Mutations in a nanobody designed against V-type ATP synthase subunit F

The target was V-type ATP synthase subunit F from Bacteria candidate phyla: MRIGILGDNKSVLAFGALGVETFGVSGQNELLEAIQKIKAMDFVILLITEDIAQNYEQTIRDLFQETLPACLVIPGVNKDSSKAKEGLKKILERALGSENFIN

The starting nanobody, numbered sequentially along its chain, was: EVQLVESGGGLVKPGGSLRLSCAASGFRISFFRMAWFRQAPGKEREFVSKIDVFGETDYADSVKGRFTISRDNAKNSLYLQMNSLRAEDTAVYYCARIRKYGPTESLIWGQGTLVTVSS

Here is the predicted structure of the unmutated complex.
């Protein structure tokens, strides 16, 4: 299962320590570049920090169109990266642990 | 164009159930906090329930245990399951989108759907 994180640079740096692929965004140009890369890759799930999701919702929807991977909005790293990492682990455990997969 | 369209309202007897739907267009509901509000005749619009982007729910005390908010991100739709309905639940029910990030918190409203609970 290939999981990517699209988010602000501070958040993706912190979450990258968990071993997921990261795409940092500080503005529209970086978002366009990240989306082009993500479309060229086989992500199953794309995690998006809440600020990026809300600030760029229309742009993300327009650029991915009907090819958007499964998206899950997550909290970003505001002032406490340890709390944000713990929260992300719980979100992933709930999402992945609530589904039955046959390999 | 951003739109929210509520449906599923109607006349129901006390103790009955209704399921309200809110179809969203022009944006993805999974990116925003979503809510239900209601307004009885001659009263102010009041909070009913909300669901945040992480799936956590909250309810007004008057509806806890009877109403359940949910959403289906694939259908871009928000729902309110209303059980054990009472006469005081009679109101126009509104779907709302809440933007948390930006210069100010803001709301976008639907047109509303009427729920009447009557013997």
């Amino acid at each position: 299962m290939r999981i990517g994180i699209l988010g602000d640079n501070k958040s993706v740096l912190a979450f990258g320590a968990l071993g997921v692929e990261t795409f940092g965004v500080s503005g529209q140009n970086e978002l366009l570049e990240a989306i082009q890369k993500i479309k060229a890759m086989d992500f199953v799930i794309l995690l998006i920090t809440e600020d990026i999701a809300q600030n760029y919702e229309q742009t993300i929807r327009d650029l991915f169109q009907e090819t958007l991977p499964a998206c899950l909005v997550i909290p970003g790293v505001n002032k406490d990266s340890s709390k944000a990492k713990e929260g992300l682990k719980k979100i992933l455990e709930r999402a992945l642990g609530s589904e039955n997969f046959i390999n | 164009e951003v739109q929210l369209v509520e449906s599923g309202g109607g006349l129901v007897k006390p103790g009955g159930s209704l399921r309200l739907s809110c179809a969203a267009s022009g944006f993805r509901i999974s990116f925003f906090r979503m809510a239900w509000f209601r307004q009885a005749p001659g009263k102010e619009r009041e909070f009913v329930s909300k669901i945040d982007v992480f799936g956590e729910t909250d309810y007004a005390d008057s509806v806890k245990g009877r109403f359940t908010i949910s959403r289906d991100n694939a259908k871009n739709s928000l729902y309110l399951q209303m059980n054990s309905l009472r006469a005081e639940d009679t109101a126009v029910y509104y779907c709302a989108r809440i933007r948390k990030y930006g210069p100010t918190e803001s709301l976008i409203w639907g047109q509303g759907t009427l729920v009447t609970v009557s013997s």

All structures and binding effects described here were computed, not measured.

The first mutant carried R28T in CDR1, and predicted affinity rose. The starting nanobody had no reliable placement on the target, whereas Thr28 lay against the target's helical Glu57 and hydrogen-bonded to it through both backbone and side chain. A short polar residue may have let the loop settle closer to this helix. The mutant became the reference.

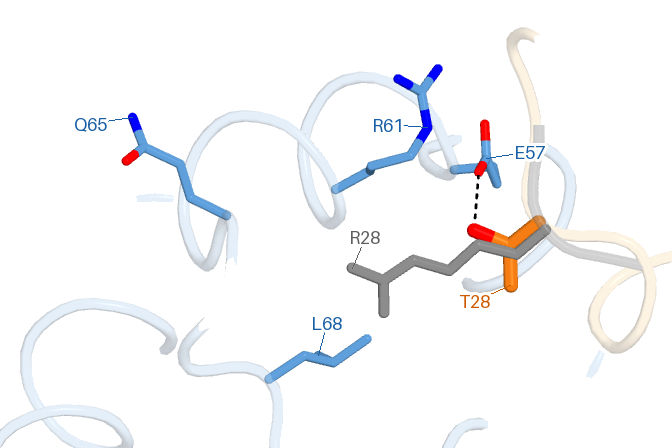
R28T is shown with the old side chain in gray, the new one in orange, and the target's Glu57, Arg61, Gln65 and Leu68 in blue. Only one of the repeated predictions is pictured each time, with dashes for its possible hydrogen bonds; only those that persist from model to model count as bonds in the text.

With F54I in CDR2, the modelled interaction got stronger. Phe54 had rested on the target's Val73, Ile74 and Pro75. Ile54 kept Pro75, reached the target's Ile91 and made a backbone hydrogen bond to its Arg94. The branched aliphatic side chain probably fitted between the target's loop and helix better than a flat ring did. F54I was carried forward.

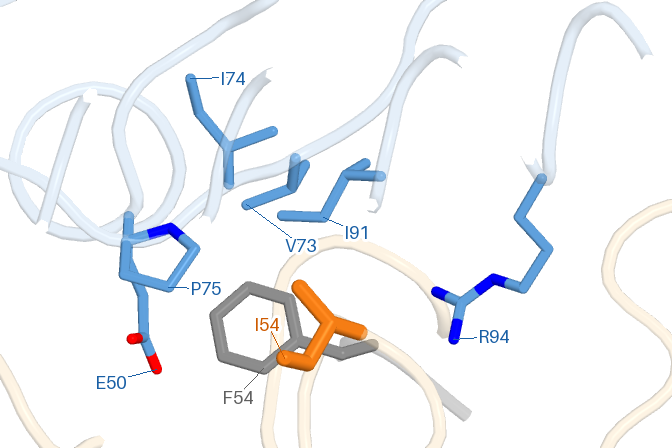
F54I is shown near the target's Val73, Ile74, Pro75, Ile91 and Arg94.

The paired CDR1 mutations F31W and F32W were predicted to boost binding. Trp31 retained the phenylalanine's contacts with the target's Ala53, Gln54, Glu57, Ile60 and Val73, and extended to the strand residues Ile48 and Cys71. Trp32 still leaned on the target's Gln54 and now hydrogen-bonded to Glu57, as an indole can and a phenyl ring cannot.

Elsewhere, the binder's Val53 gained contact with the target's Ile74, while its Gly26 lost a backbone hydrogen bond to the target's Arg61. Fuller hydrophobic packing and the new bond from Trp32 could each have contributed, and both tryptophans entered the reference.

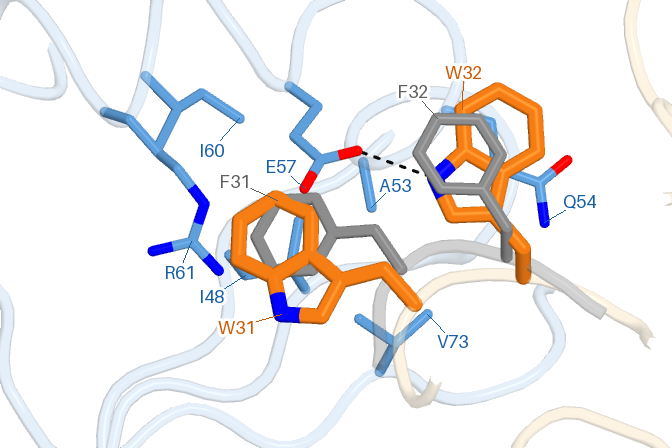
F31W and F32W are shown with the target's Ile48, Ala53, Gln54, Glu57, Ile60 and Val73.

When T28Y was combined with W31L, computed binding went down sharply. The mutant could not be placed with confidence, so its contacts were unknown. Leucine was probably too small to span helix and strands as Trp31 had, and tyrosine may have been too bulky where Thr28 had bonded to the target's Glu57 and Arg61. Neither mutation was kept.

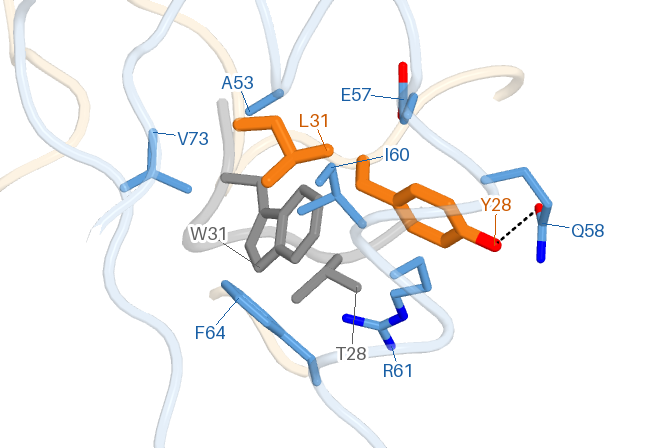
T28Y and W31L are shown with the target's Ala53, Glu57, Ile60, Arg61 and Val73.

R33V in CDR1 together with Y101T in CDR3 was predicted to be roughly neutral. Val33 gave up the salt bridge from Arg33 to the target's Glu50 and only grazed the surface. Thr101 hydrogen-bonded to the target's Asp51, which Tyr101 had hardly reached. The gain may have offset the loss, or neither contact may have mattered much. The reference stayed unchanged.

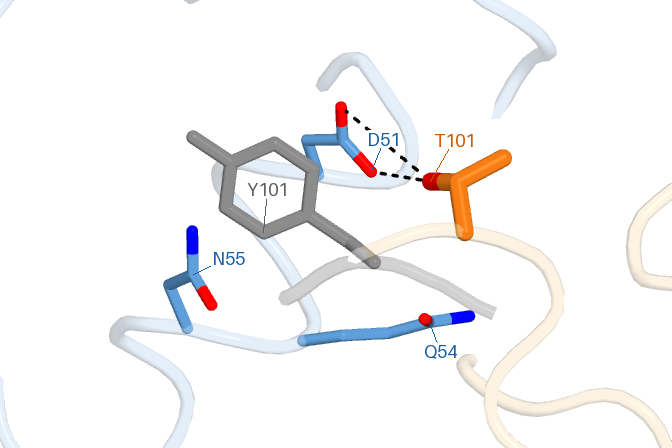
Y101T is shown beside the target's Asp51, Gln54 and Asn55.

The next mutant combined W31F and R33Y, and predicted affinity fell steeply. No dependable complex emerged. The pair removed both the long reach of Trp31 and the charge with which Arg33 had met the target's Glu50. Because earlier designs had docked with Phe31, the bulky tyrosine or the combination may have been the difficulty. The mutant was set aside.

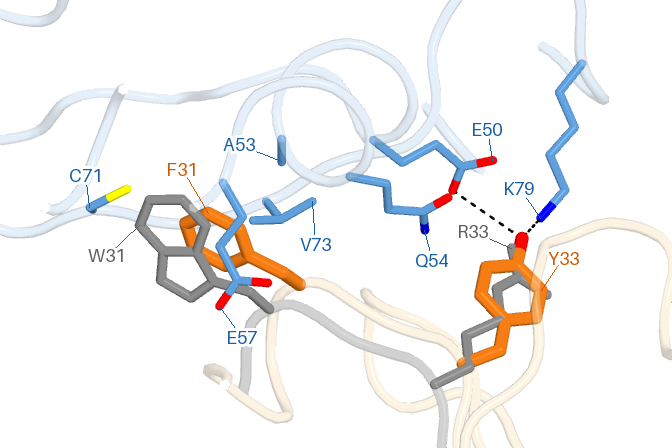
W31F and R33Y are shown with the target's Glu50, Ala53, Gln54, Glu57, Cys71 and Val73.

W31Y alone was predicted to diminish binding. Tyr31 held on to the target's Ala53, Glu57 and Val73 and kept the backbone hydrogen bond to Gln54, but it lost Ile48, Ile60 and Cys71. A new hydrogen bond from the binder's Arg99 to the target's Gln54 apparently did not compensate. This largely nonpolar site seemed to prefer the larger indole to a phenol, and Trp31 stayed.

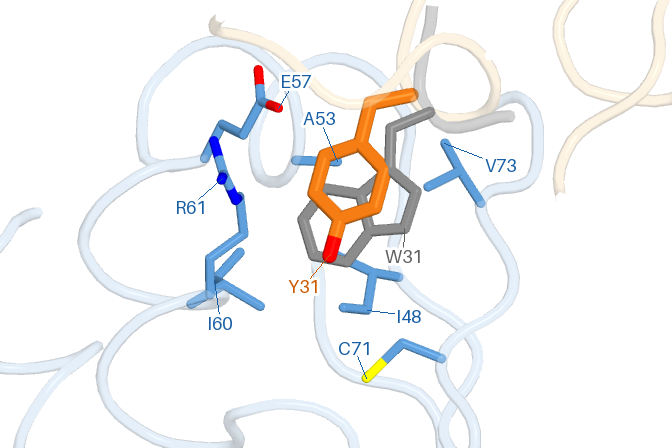
W31Y is shown among the target's Ile48, Ala53, Glu57, Ile60, Cys71 and Val73.

The reversion I54F made the modelled interaction much weaker. Phe54 lay on the target's Ile74 and Pro75, without the isoleucine's contact with Ile91 or its backbone hydrogen bond to Arg94. The binder's neighbouring Val53 also came away from the target's Ile74. This agreed with the earlier suggestion that a ring sat poorly here, and the reference kept Ile54.

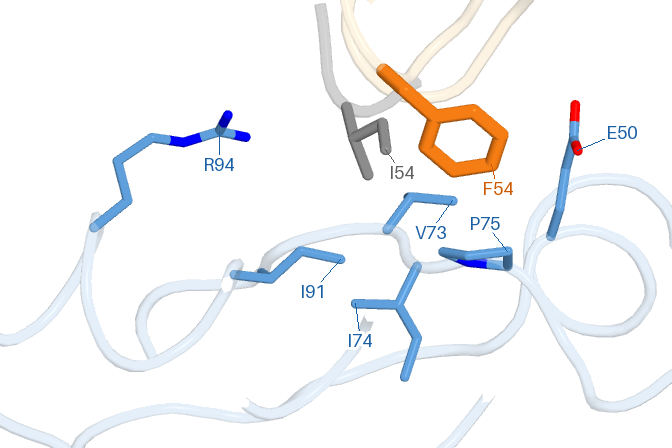
I54F is shown with the target's Val73, Ile74, Pro75, Ile91 and Arg94.

S30I in CDR1 and I54V in CDR2 were predicted to be deleterious as a pair. Ser30 had only brushed the target's Val73, and Ile30 found no lasting partner. Val54 still touched the target's Pro75 and Ile91 but lacked the backbone hydrogen bond to Arg94. The shorter side chain may have shifted CDR2, although an unused hydrophobic group at position 30 could also have carried a cost. Both were dropped.

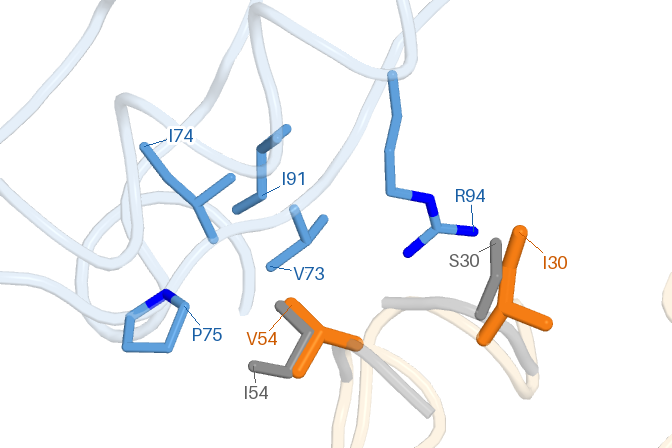
S30I and I54V are shown with the target's Val73, Ile74, Pro75, Ile91 and Arg94.

With I54Y, computed binding went down. Tyr54 packed against the target's Ile74, Pro75 and Ile91, but the backbone hydrogen bond to Arg94 disappeared, as did the one from the binder's Trp31 to the target's Gln54. CDR3 picked up contacts with the target's Gln54 and Glu50, which may explain why tyrosine cost less than phenylalanine had. The ring seemed to alter how the whole nanobody sat, and Ile54 was retained.

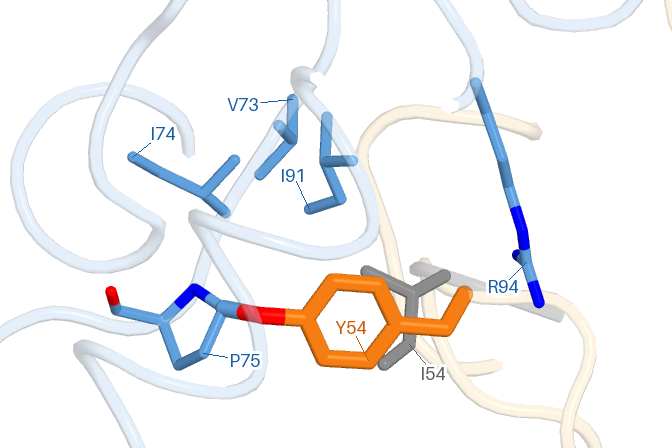
I54Y is shown next to the target's Val73, Ile74, Pro75, Ile91 and Arg94.

For the mutant carrying F27K in CDR1 and Y101R in CDR3, predicted affinity fell far below that of the reference, and no credible binding geometry was found. Phe27 and Tyr101 had made only glancing contact with the target's Glu57 and Asp51, respectively, so lost contacts did not explain the result. Phe27 may have supported the shape of CDR1, as an aromatic residue there often does in nanobodies. The pair was discarded.

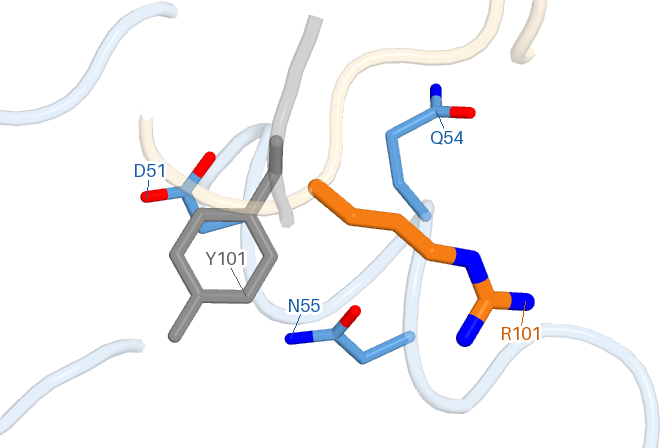
Y101R is shown beside the target's Asp51, Gln54 and Asn55.

Restoring the starting residue with T28R was predicted to diminish binding. Arg28 kept the backbone hydrogen bond to the target's Glu57 but lost the threonine's side-chain bonds to Glu57 and Arg61. It lay against that target arginine instead, bringing like charges together, and the binder's Trp31 lost contact with the target's Cys71. Repulsion and lost hydrogen bonds were both plausible causes. Thr28 remained.

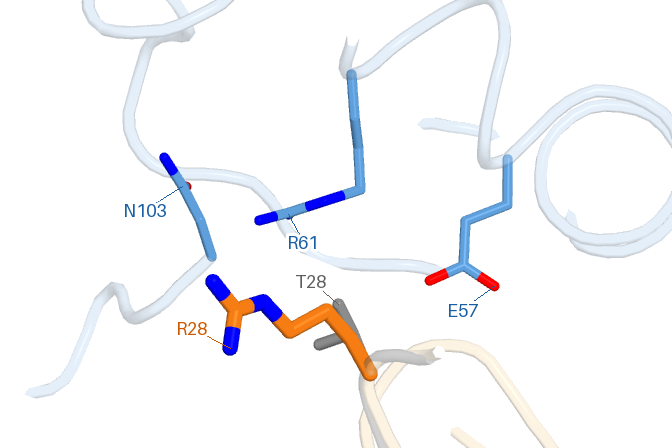
T28R is shown with the target's Glu57, Arg61 and Asn103.

The modelled interaction got weaker when V53A in CDR2 was paired with Y101R. The binder's Val53 had touched the target's Glu50, Val73, Ile74 and Pro75, of which alanine reached only Val73. Arg101 merely skimmed the target's Asn55. Lost packing was a likely cause, though it was not isolated, and neither mutation was adopted. That this mutant still docked with Arg101 hinted that F27K had contributed to the earlier loss of a defined complex.

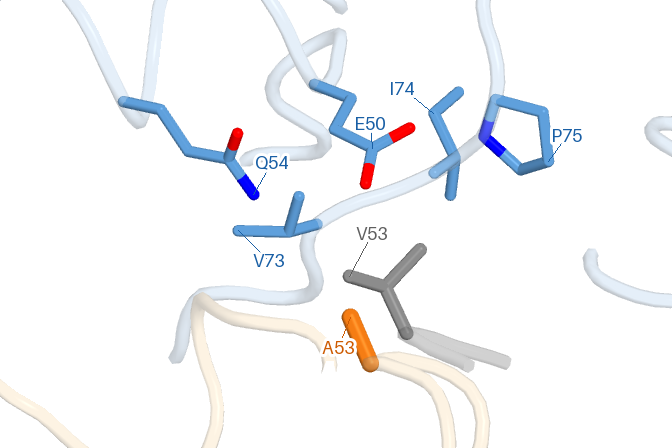
V53A is shown with the target's Glu50, Gln54, Val73, Ile74 and Pro75.

V53T in CDR2 with L107Y in CDR3 was predicted to be beneficial. Thr53 stayed against the target's Glu50 and Val73, gave up Ile74 and Pro75, and hydrogen-bonded to the backbone of Val73. Threonine has nearly the shape of valine, and its hydroxyl can pair with an exposed strand backbone. The binder's Arg99 also gained a hydrogen bond to the target's Gln54.

Neither leucine nor tyrosine at binder position 107 made persistent contact with the target. The contacts therefore pointed to Thr53, but an indirect effect of Tyr107 could not be excluded. The double mutant became the reference.

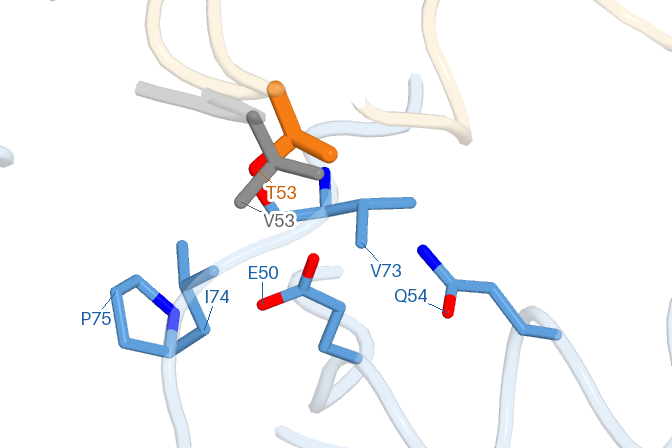
V53T is shown with the target's Glu50, Gln54, Val73, Ile74 and Pro75.

Computed binding went down greatly with T53D and E56G, both in CDR2, and the nanobody no longer had a well-defined position. Aspartate put a negative charge where Thr53 had touched the target's Glu50, while glycine removed the salt bridge from the binder's Glu56 to the target's Arg94 and may have loosened the loop. Either could have been responsible, and the reference stood.

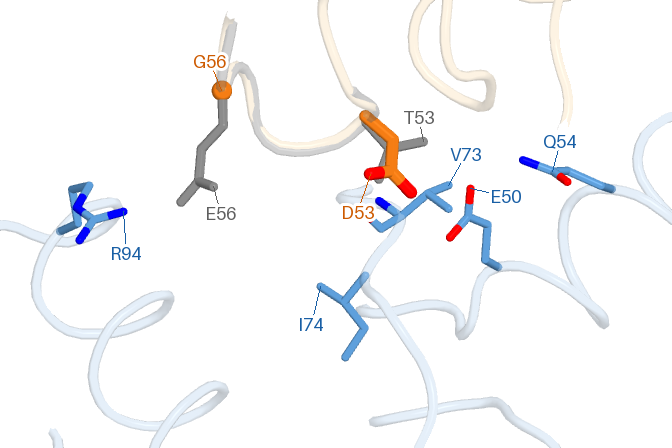
T53D and E56G are laid onto the reference pose, near the target's Glu50, Val73, Ile74 and Arg94.

The combination of T28E and W31L was predicted to be strongly deleterious, and it yielded no trustworthy complex. Glu28 might have paired with the target's Arg61, but it would also have been close to the target's acidic Glu57. Both mutants containing Leu31 had now fared very poorly, consistent with a need for tryptophan, although each had also lost Thr28. This one was not carried forward.

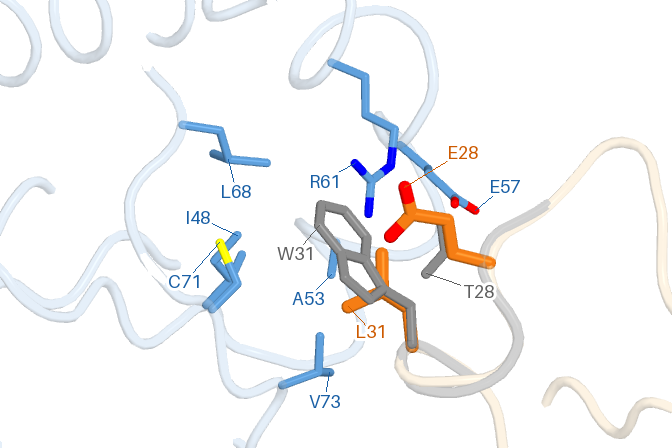
T28E and W31L are laid onto the reference pose, with the target's Ile48, Glu57, Arg61, Cys71 and Val73.

With R33E and I54M, predicted affinity fell by a wide margin. The binding mode was too uncertain to read. Glu33 reversed the charge facing the target's Glu50, which would plausibly cost more than simply removing it, as valine had. Flexible methionine also replaced Ile54, which in this reference lay against the target's Ile74 and Ile91. The effects could not be separated, and both mutations were rejected.

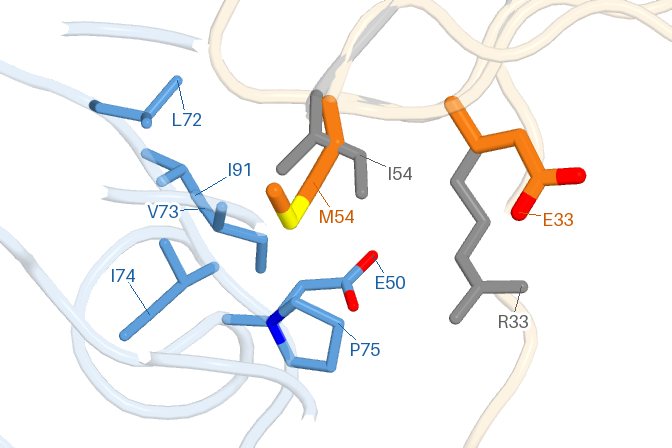
R33E and I54M are laid onto the reference pose, with the target's Glu50, Val73, Ile74, Pro75 and Ile91.

R99N and K100R in CDR3 made the modelled interaction weaker. Arg99 had lain along the target's Gln54 and hydrogen-bonded to it and to Asn55, whereas Asn99 held no stable contact, probably because it was too short. Binder position 100 only traded a faint contact with the target's Asp51 for one with Glu50. Losing Arg99 was the likelier cause, though it was not tested alone, and the reference was kept.

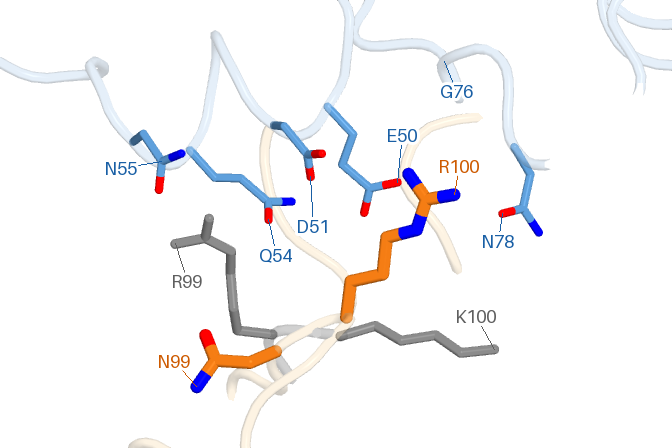
R99N and K100R are shown with the target's Glu50, Asp51, Gln54 and Asn55.

The best design overall was the reference established by V53T and L107Y. It differed from the start by R28T, F31W, F32W, V53T, F54I and L107Y, had a confidently modelled interface, and was predicted to bind far more strongly.

Its sequence was: EVQLVESGGGLVKPGGSLRLSCAASGFTISWWRMAWFRQAPGKEREFVSKIDTIGETDYADSVKGRFTISRDNAKNSLYLQMNSLRAEDTAVYYCARIRKYGPTESYIWGQGTLVTVSS

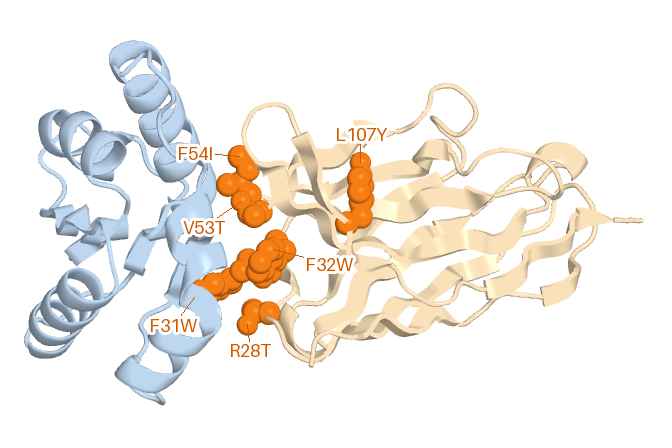
The whole final complex is shown with the target in pale blue, the binder in pale orange, and side chains that differ from the start as orange spheres.

Taken together, the predictions favored a binder with two hydrophobic anchors. Trp31 in CDR1 bridged the target's helix at Ala53, Glu57 and Ile60 and its strands at Ile48, Cys71 and Val73, a span that tyrosine did not cover. Ile54 in CDR2 met the target's Ile74 and Ile91, and this branched aliphatic residue was preferred to either phenylalanine or tyrosine.

Around those anchors, the predictions favored polar groups matched to their partners. Small hydroxyl-bearing side chains suited position 28, facing the target's Glu57 and Arg61, and apparently position 53, facing the backbone of its Val73. Trp32 offered a hydrogen bond to the target's Glu57, and the long Arg99 reached the target's Gln54 and Asn55. The binder's Arg33 and Glu56 formed salt bridges with the target's Glu50 and Arg94, respectively, although Arg33 was replaceable in one double mutant. Of these surrounding positions, only 28 was tested alone.

The predictions argued against smaller residues at binder position 31, aromatic rings at 54 and arginine at 28. Less certainly, because the evidence came from paired mutations, they also argued against acidic residues at 33 or 53 beside the target's Glu50, shortened side chains at 53, 56 or 99, and lysine in place of the binder's Phe27.